Side-chain swaps in a minibinder against UTP--glucose-1-phosphate uridylyltransferase

Target, the enzyme from Pseudomonadota: MKLNKAILPVAGLGTRFLPATKSIPKEMLPIVDTPLVEFAVDEAVDAGIEEIIFITSHTKIAIQEHFRRNIELEQKLLDAKKDYQVERINLGKYKDIKFSFVNQEVQLGLGDAIYQAKSLIRSDEFFCVLLADDLFYSKVGVTSQLVEKFKELGKSIIALNKVDSAETKKYGVIDPEKLENGIYKVNDIVEKPQSDPPSSLAVTGRYILSGEIMSILKDTKAGFGGEIQLTDAIKHMISSEGVFGLEYDGKKFDCGSKEGFIDANIFFAKKQNLIS

Starting binder, 67 residues: DDDDDNAVTIKKPGFSITKSSDDDGEVTLIFTFPYGSADASDDEAFDDALAEVKRRFEERRRRRRRR

The site comprises a target strand, K98 to N103, with neighbouring helices and loops. The starting binder's third strand lies alongside it, with L29, F31 and F33 making backbone hydrogen bonds to target N103, F101 and F99, respectively. All structures and outcomes here are computed, and none has been checked by experiment. Each round makes swaps in the baseline, the best binder so far.

Round 1 pairs D22->P with F33->V, and the variant is predicted to underperform the baseline. No reliable bound structure emerges. D22 had formed a salt bridge with target K118, and F33 had rested against target Q64, R68 and F101. Proline removes the charge and valine has far less reach than phenylalanine, so either swap could be responsible.

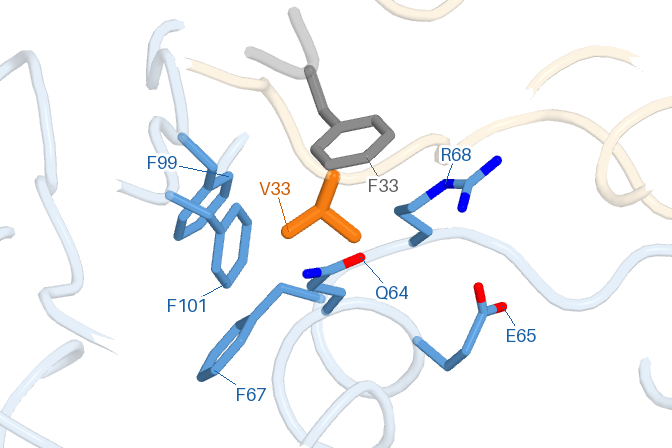
F33->V near target Q64, R68 and F101, with the variant laid onto the earlier pose, the old side chain gray, the new one orange and target residues blue. In every panel, a dashed line is a polar contact in that particular model; the discussion ignores those that don't recur across predictions.

Carrying E26->R and F33->Y in round 2, the binder is predicted to bind far better than the baseline. E26 had hydrogen-bonded to target Q116, whereas R26 forms a salt bridge with target D112. Y33 keeps the strand pairing, lies against target R68, F99 and F101, and adds a hydrogen bond to the backbone of target F67, presumably through its hydroxyl. Both swaps make chemical sense, though their contributions cannot be separated. Both enter the baseline.

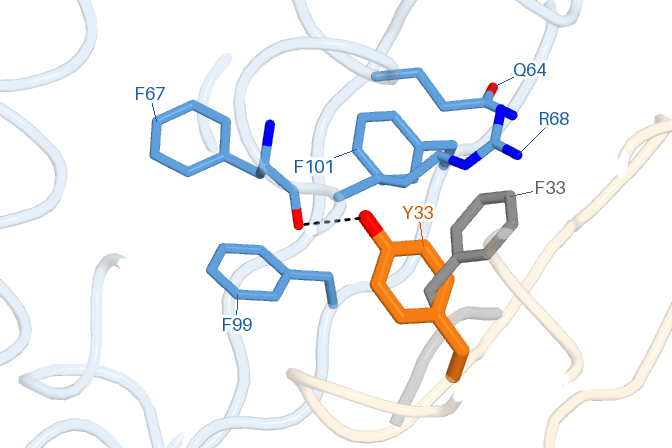
F33->Y with target Q64, F67, R68, F99 and F101.

With S41->R and D42->N in round 3, predicted binding gets worse. S41 had made hydrogen bonds with target R68 and R69, but arginine only grazes target I71 and E72. Position 42 goes from a faint contact with target R68 to nothing persistent. Losing the serine's bonds may loosen this binder loop, and both swaps make it more positive beside two target arginines.

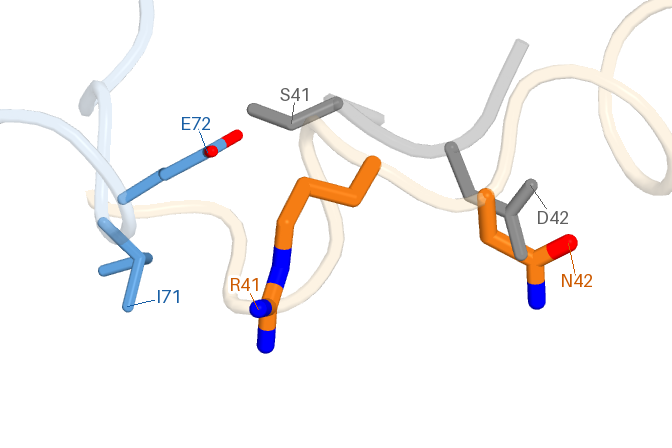
S41->R and D42->N near target I71 and E72, with the old binder laid onto the new pose.

Introduced in round 4, L29->I and Y35->F impair predicted binding. I29 preserves the backbone bond to target N103 but loses leucine's contact with target T59. Y35 had nestled among target F67, R69, L91, Y94 and F99, hydrogen-bonding to the backbone of target N90, L91 and I97. F35 makes none of these bonds and lies instead against target D96, I97 and K98, suggesting that the hydroxyl helps hold the ring in place.

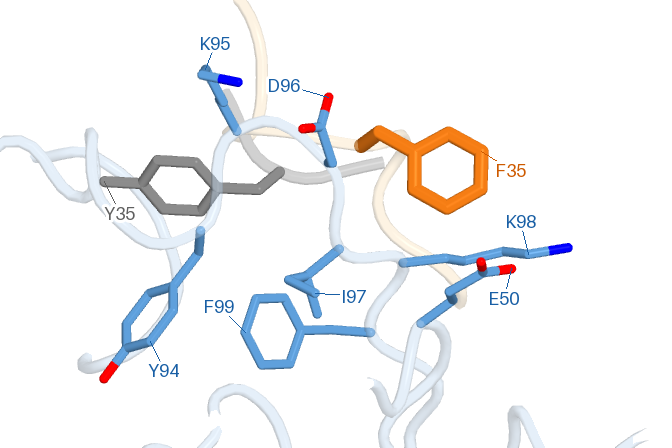
Y35->F with target residues Y94 through F99.

Round 5 combines Y33->I with L50->G, and the result is predicted to fall far short of the baseline. The variant has no dependable placement on the target. Isoleucine lacks the ring and hydroxyl with which Y33 engaged target F101 and F67. L50 only brushed target T59, but glycine could destabilize the binder helix in which it sits.

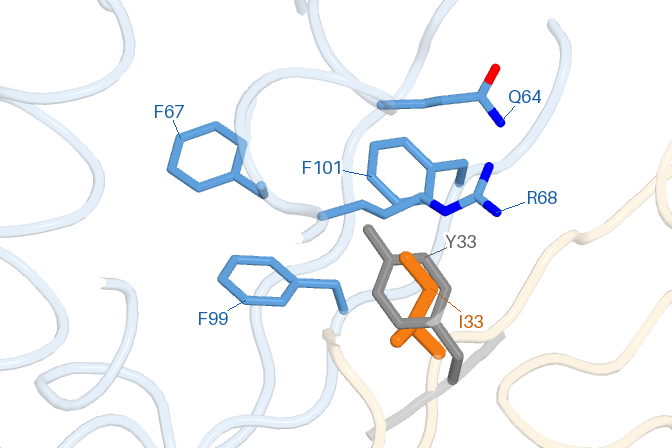
Y33->I with target Q64, F67, R68, F99 and F101.

With Y33->K and D42->Y, the round 6 binder is expected to bind far worse than the baseline. K33 retains the backbone pairing with target F99 but loses tyrosine's packing and its bond to target F67. A flexible cation probably suits neither the aromatic surface nor the nearby target R68. Y42 skims that arginine as D42 did, while binder A40 and S41 lose their hydrogen bonds to it.

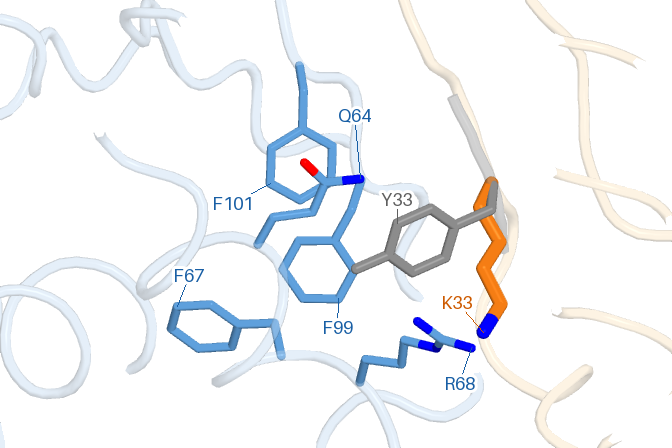
Y33->K with target Q64, F67, R68, F99 and F101.

For Y33->L and G36->E in round 7, modelled binding gets worse. Leucine keeps the strand pairing and rests on target Q64 and R68, but no longer packs against target F99 and F101 or bonds to target F67. Hydrophobicity alone seems insufficient here. E36 also gives up glycine's light contact with target R69, and neighbouring Y35 loses its backbone bond to target I97.

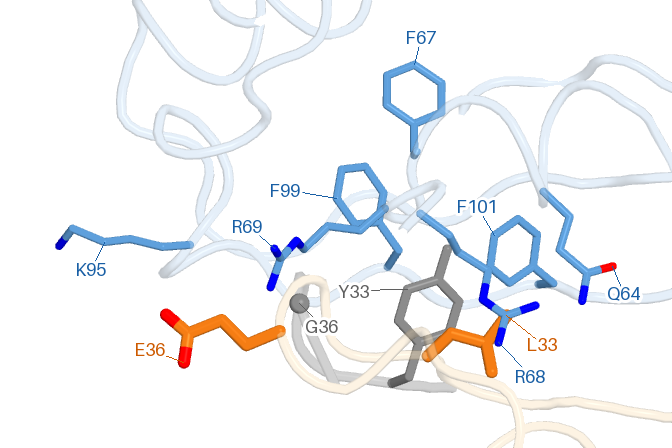
Y33->L and G36->E with target Q64, R68, R69, F99 and F101.

In round 8, P34->G and Y35->H weaken predicted binding. Position 34 stays at the margin, near target I97, although glycine may make the strand more flexible. H35 lies against target Y94 and K95 and makes none of tyrosine's hydrogen bonds. As with phenylalanine, a ring that lacks the hydroxyl appears unable to reproduce the fit.

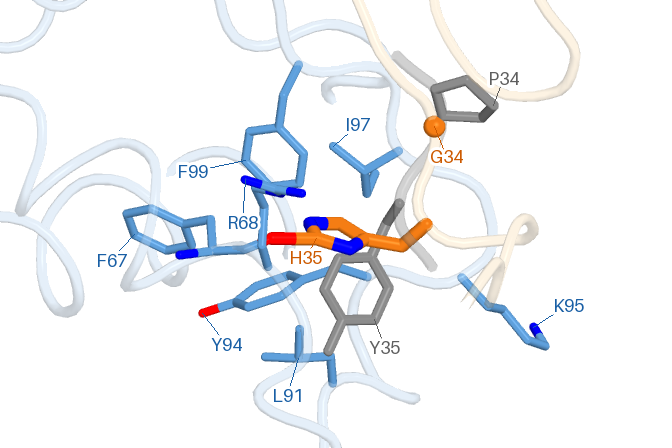
Y35->H and P34->G with target F67, L91, Y94, K95 and I97.

Round 9 brings V27->Q and Y33->F, which together are predicted to underperform the baseline. Q27 loses valine's faint contact with target N103. F33 still pairs with target F99 and covers target R68 and F101, but the hydrogen bond to target F67 is gone, and binder Y35 loses contact with target R69 and F99. This supports a role for the Y33 hydroxyl without isolating it.

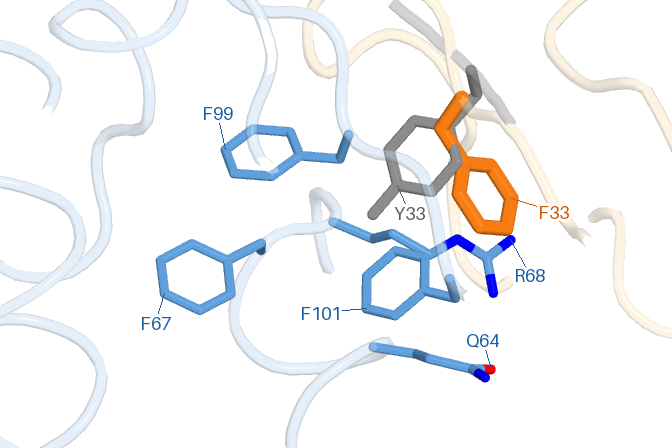
Y33->F with target Q64, F67, R68, F99 and F101.

Carrying V27->Y and T28->D in round 10, the binder is predicted to bind far worse than the baseline. No trustworthy complex is obtained. Both original residues were peripheral, V27 near target N103 and T28 near target V102, N103 and Q116, so their contacts do not explain the drop. Replacing two β-branched residues, which favor strands, may disturb the binder's pairing edge.

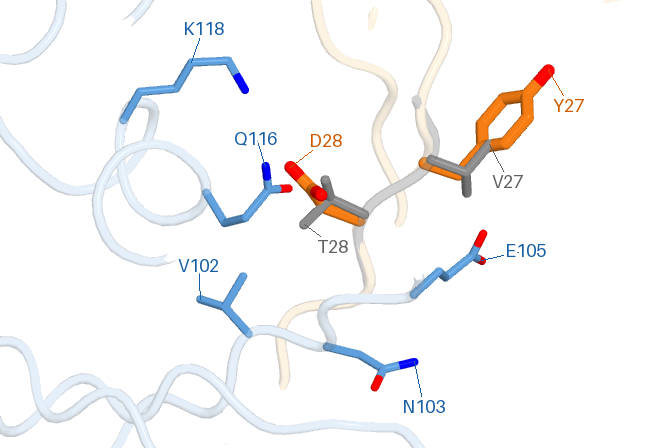
T28->D and V27->Y with target V102, N103, E105, Q116 and K118.

With P34->N and A40->D in round 11, predicted binding gets better. N34, like proline, makes only light contact with target I97 and K98. A40 had offered a backbone hydrogen bond to target R68. D40 instead pairs with the backbone of target R69, rests against target N70 and I71, and hydrogen-bonds to the backbone of target I71 and E72. A carboxylate suits exposed backbone NH groups, which may outweigh the nearby negative charge of target E72 and the loss of binder S41's bonds. Both swaps are kept.

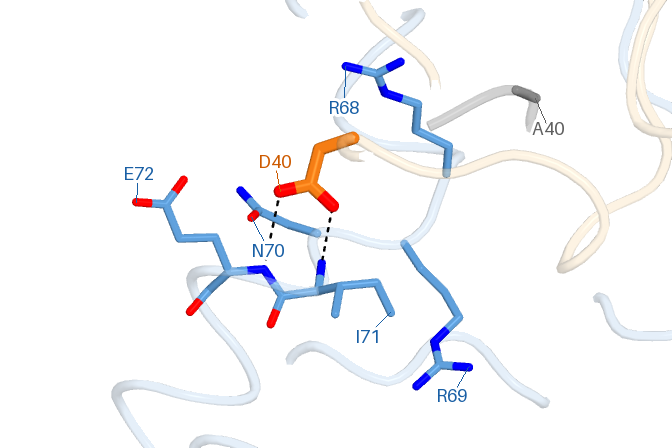
A40->D with target R68 through E72, the old binder laid onto the new pose.

Introduced in round 12, V27->Q and A38->Y improve predicted binding. Position 27 has no lasting target contact before or after. A38 had merely grazed target R68 and R69, whereas Y38 lies against that R68 and hydrogen-bonds to it, a natural pairing of aromatic ring and arginine. Binder Y35 gains a bond to target G92, while Y33 gives up some contacts, including that with target R68. Y38 is the likelier contributor, but it is not tested alone. Both swaps join the baseline.

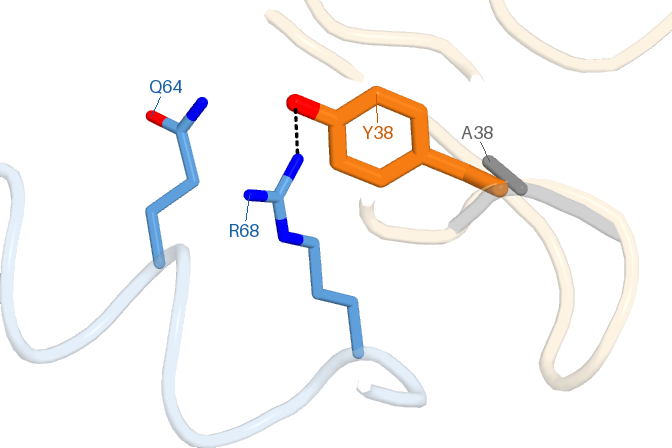
A38->Y with target Q64 and R68.

Round 13 pairs G14->A with F31->G, and the variant is predicted to fall far below the baseline. Position 14 remains without a stable target contact. G31 keeps the backbone bond to target F101 but has no ring to cover target Q64 and F101, and binder L29 loses its pairing with target N103. The strand probably needs side-chain packing to support its hydrogen bonds.

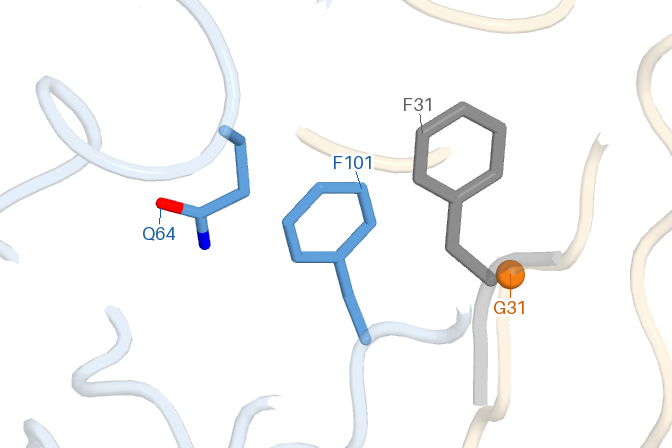
F31->G with target Q64 and F101.

Carrying R26->H and D40->W in round 14, the binder is expected to bind far worse than the baseline. R26 had bridged to target D112 and bonded to the backbone of target V106, while the shorter, mostly neutral histidine only brushes target E105. W40 rests on target R68, R69 and I71 but makes none of aspartate's hydrogen bonds. Polar anchors vanish at both ends of the interface, and added bulk does not appear to compensate.

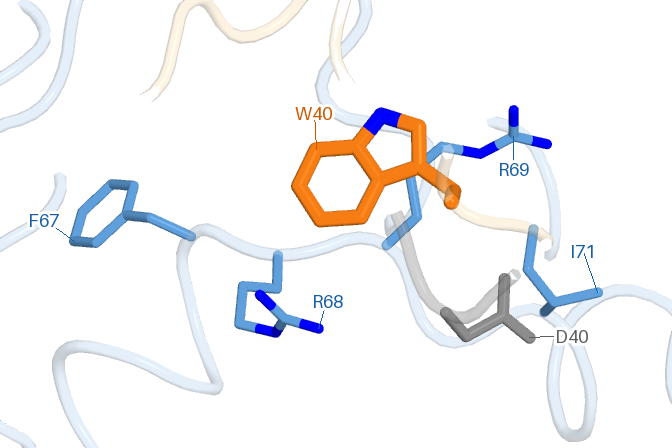
D40->W with target F67, R68, R69 and I71, the old binder laid onto the new pose.

The best design is that of round 12, carrying E26->R, V27->Q, F33->Y, P34->N, A38->Y and A40->D. Its interface is modelled with confidence, and it is predicted to bind far better than the start.

Final binder: DDDDDNAVTIKKPGFSITKSSDDDGRQTLIFTYNYGSYDDSDDEAFDDALAEVKRRFEERRRRRRRR

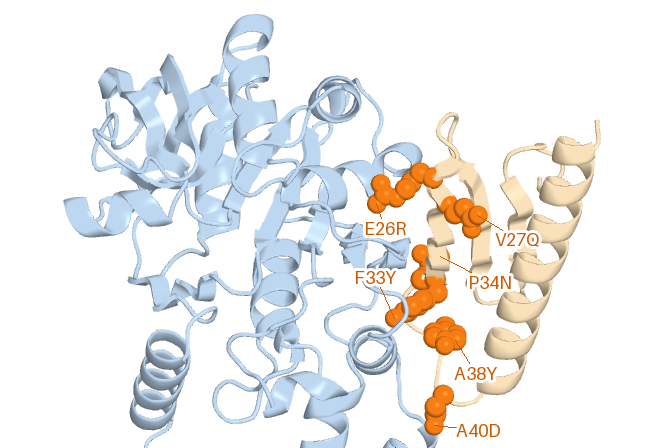
The whole final complex, with the target pale blue, the binder pale orange and side chains that differ from the start as orange spheres.

The predictions favor a binder strand paired with target F99, F101 and N103 and supported by aromatic side chains. Binder position 31 is best served by a ring against target Q64 and F101, and positions 33 and 35 by tyrosines that both pack and hydrogen-bond to the target backbone. At one end, the favored binder has arginine at 26 for target D112 and keeps aspartate at 22 for target K118. At the other, it has tyrosine at 38 against target R68 and aspartate at 40 along the backbone of target R69 to E72.

The predictions disfavor glycine at binder position 31, the alternatives to tyrosine tried at 33 and 35, exchanging V27 and T28 for tyrosine and aspartate, and trading the polar anchors at 26 and 40 for rings. Because every swap has a partner, these preferences for individual positions remain inferences.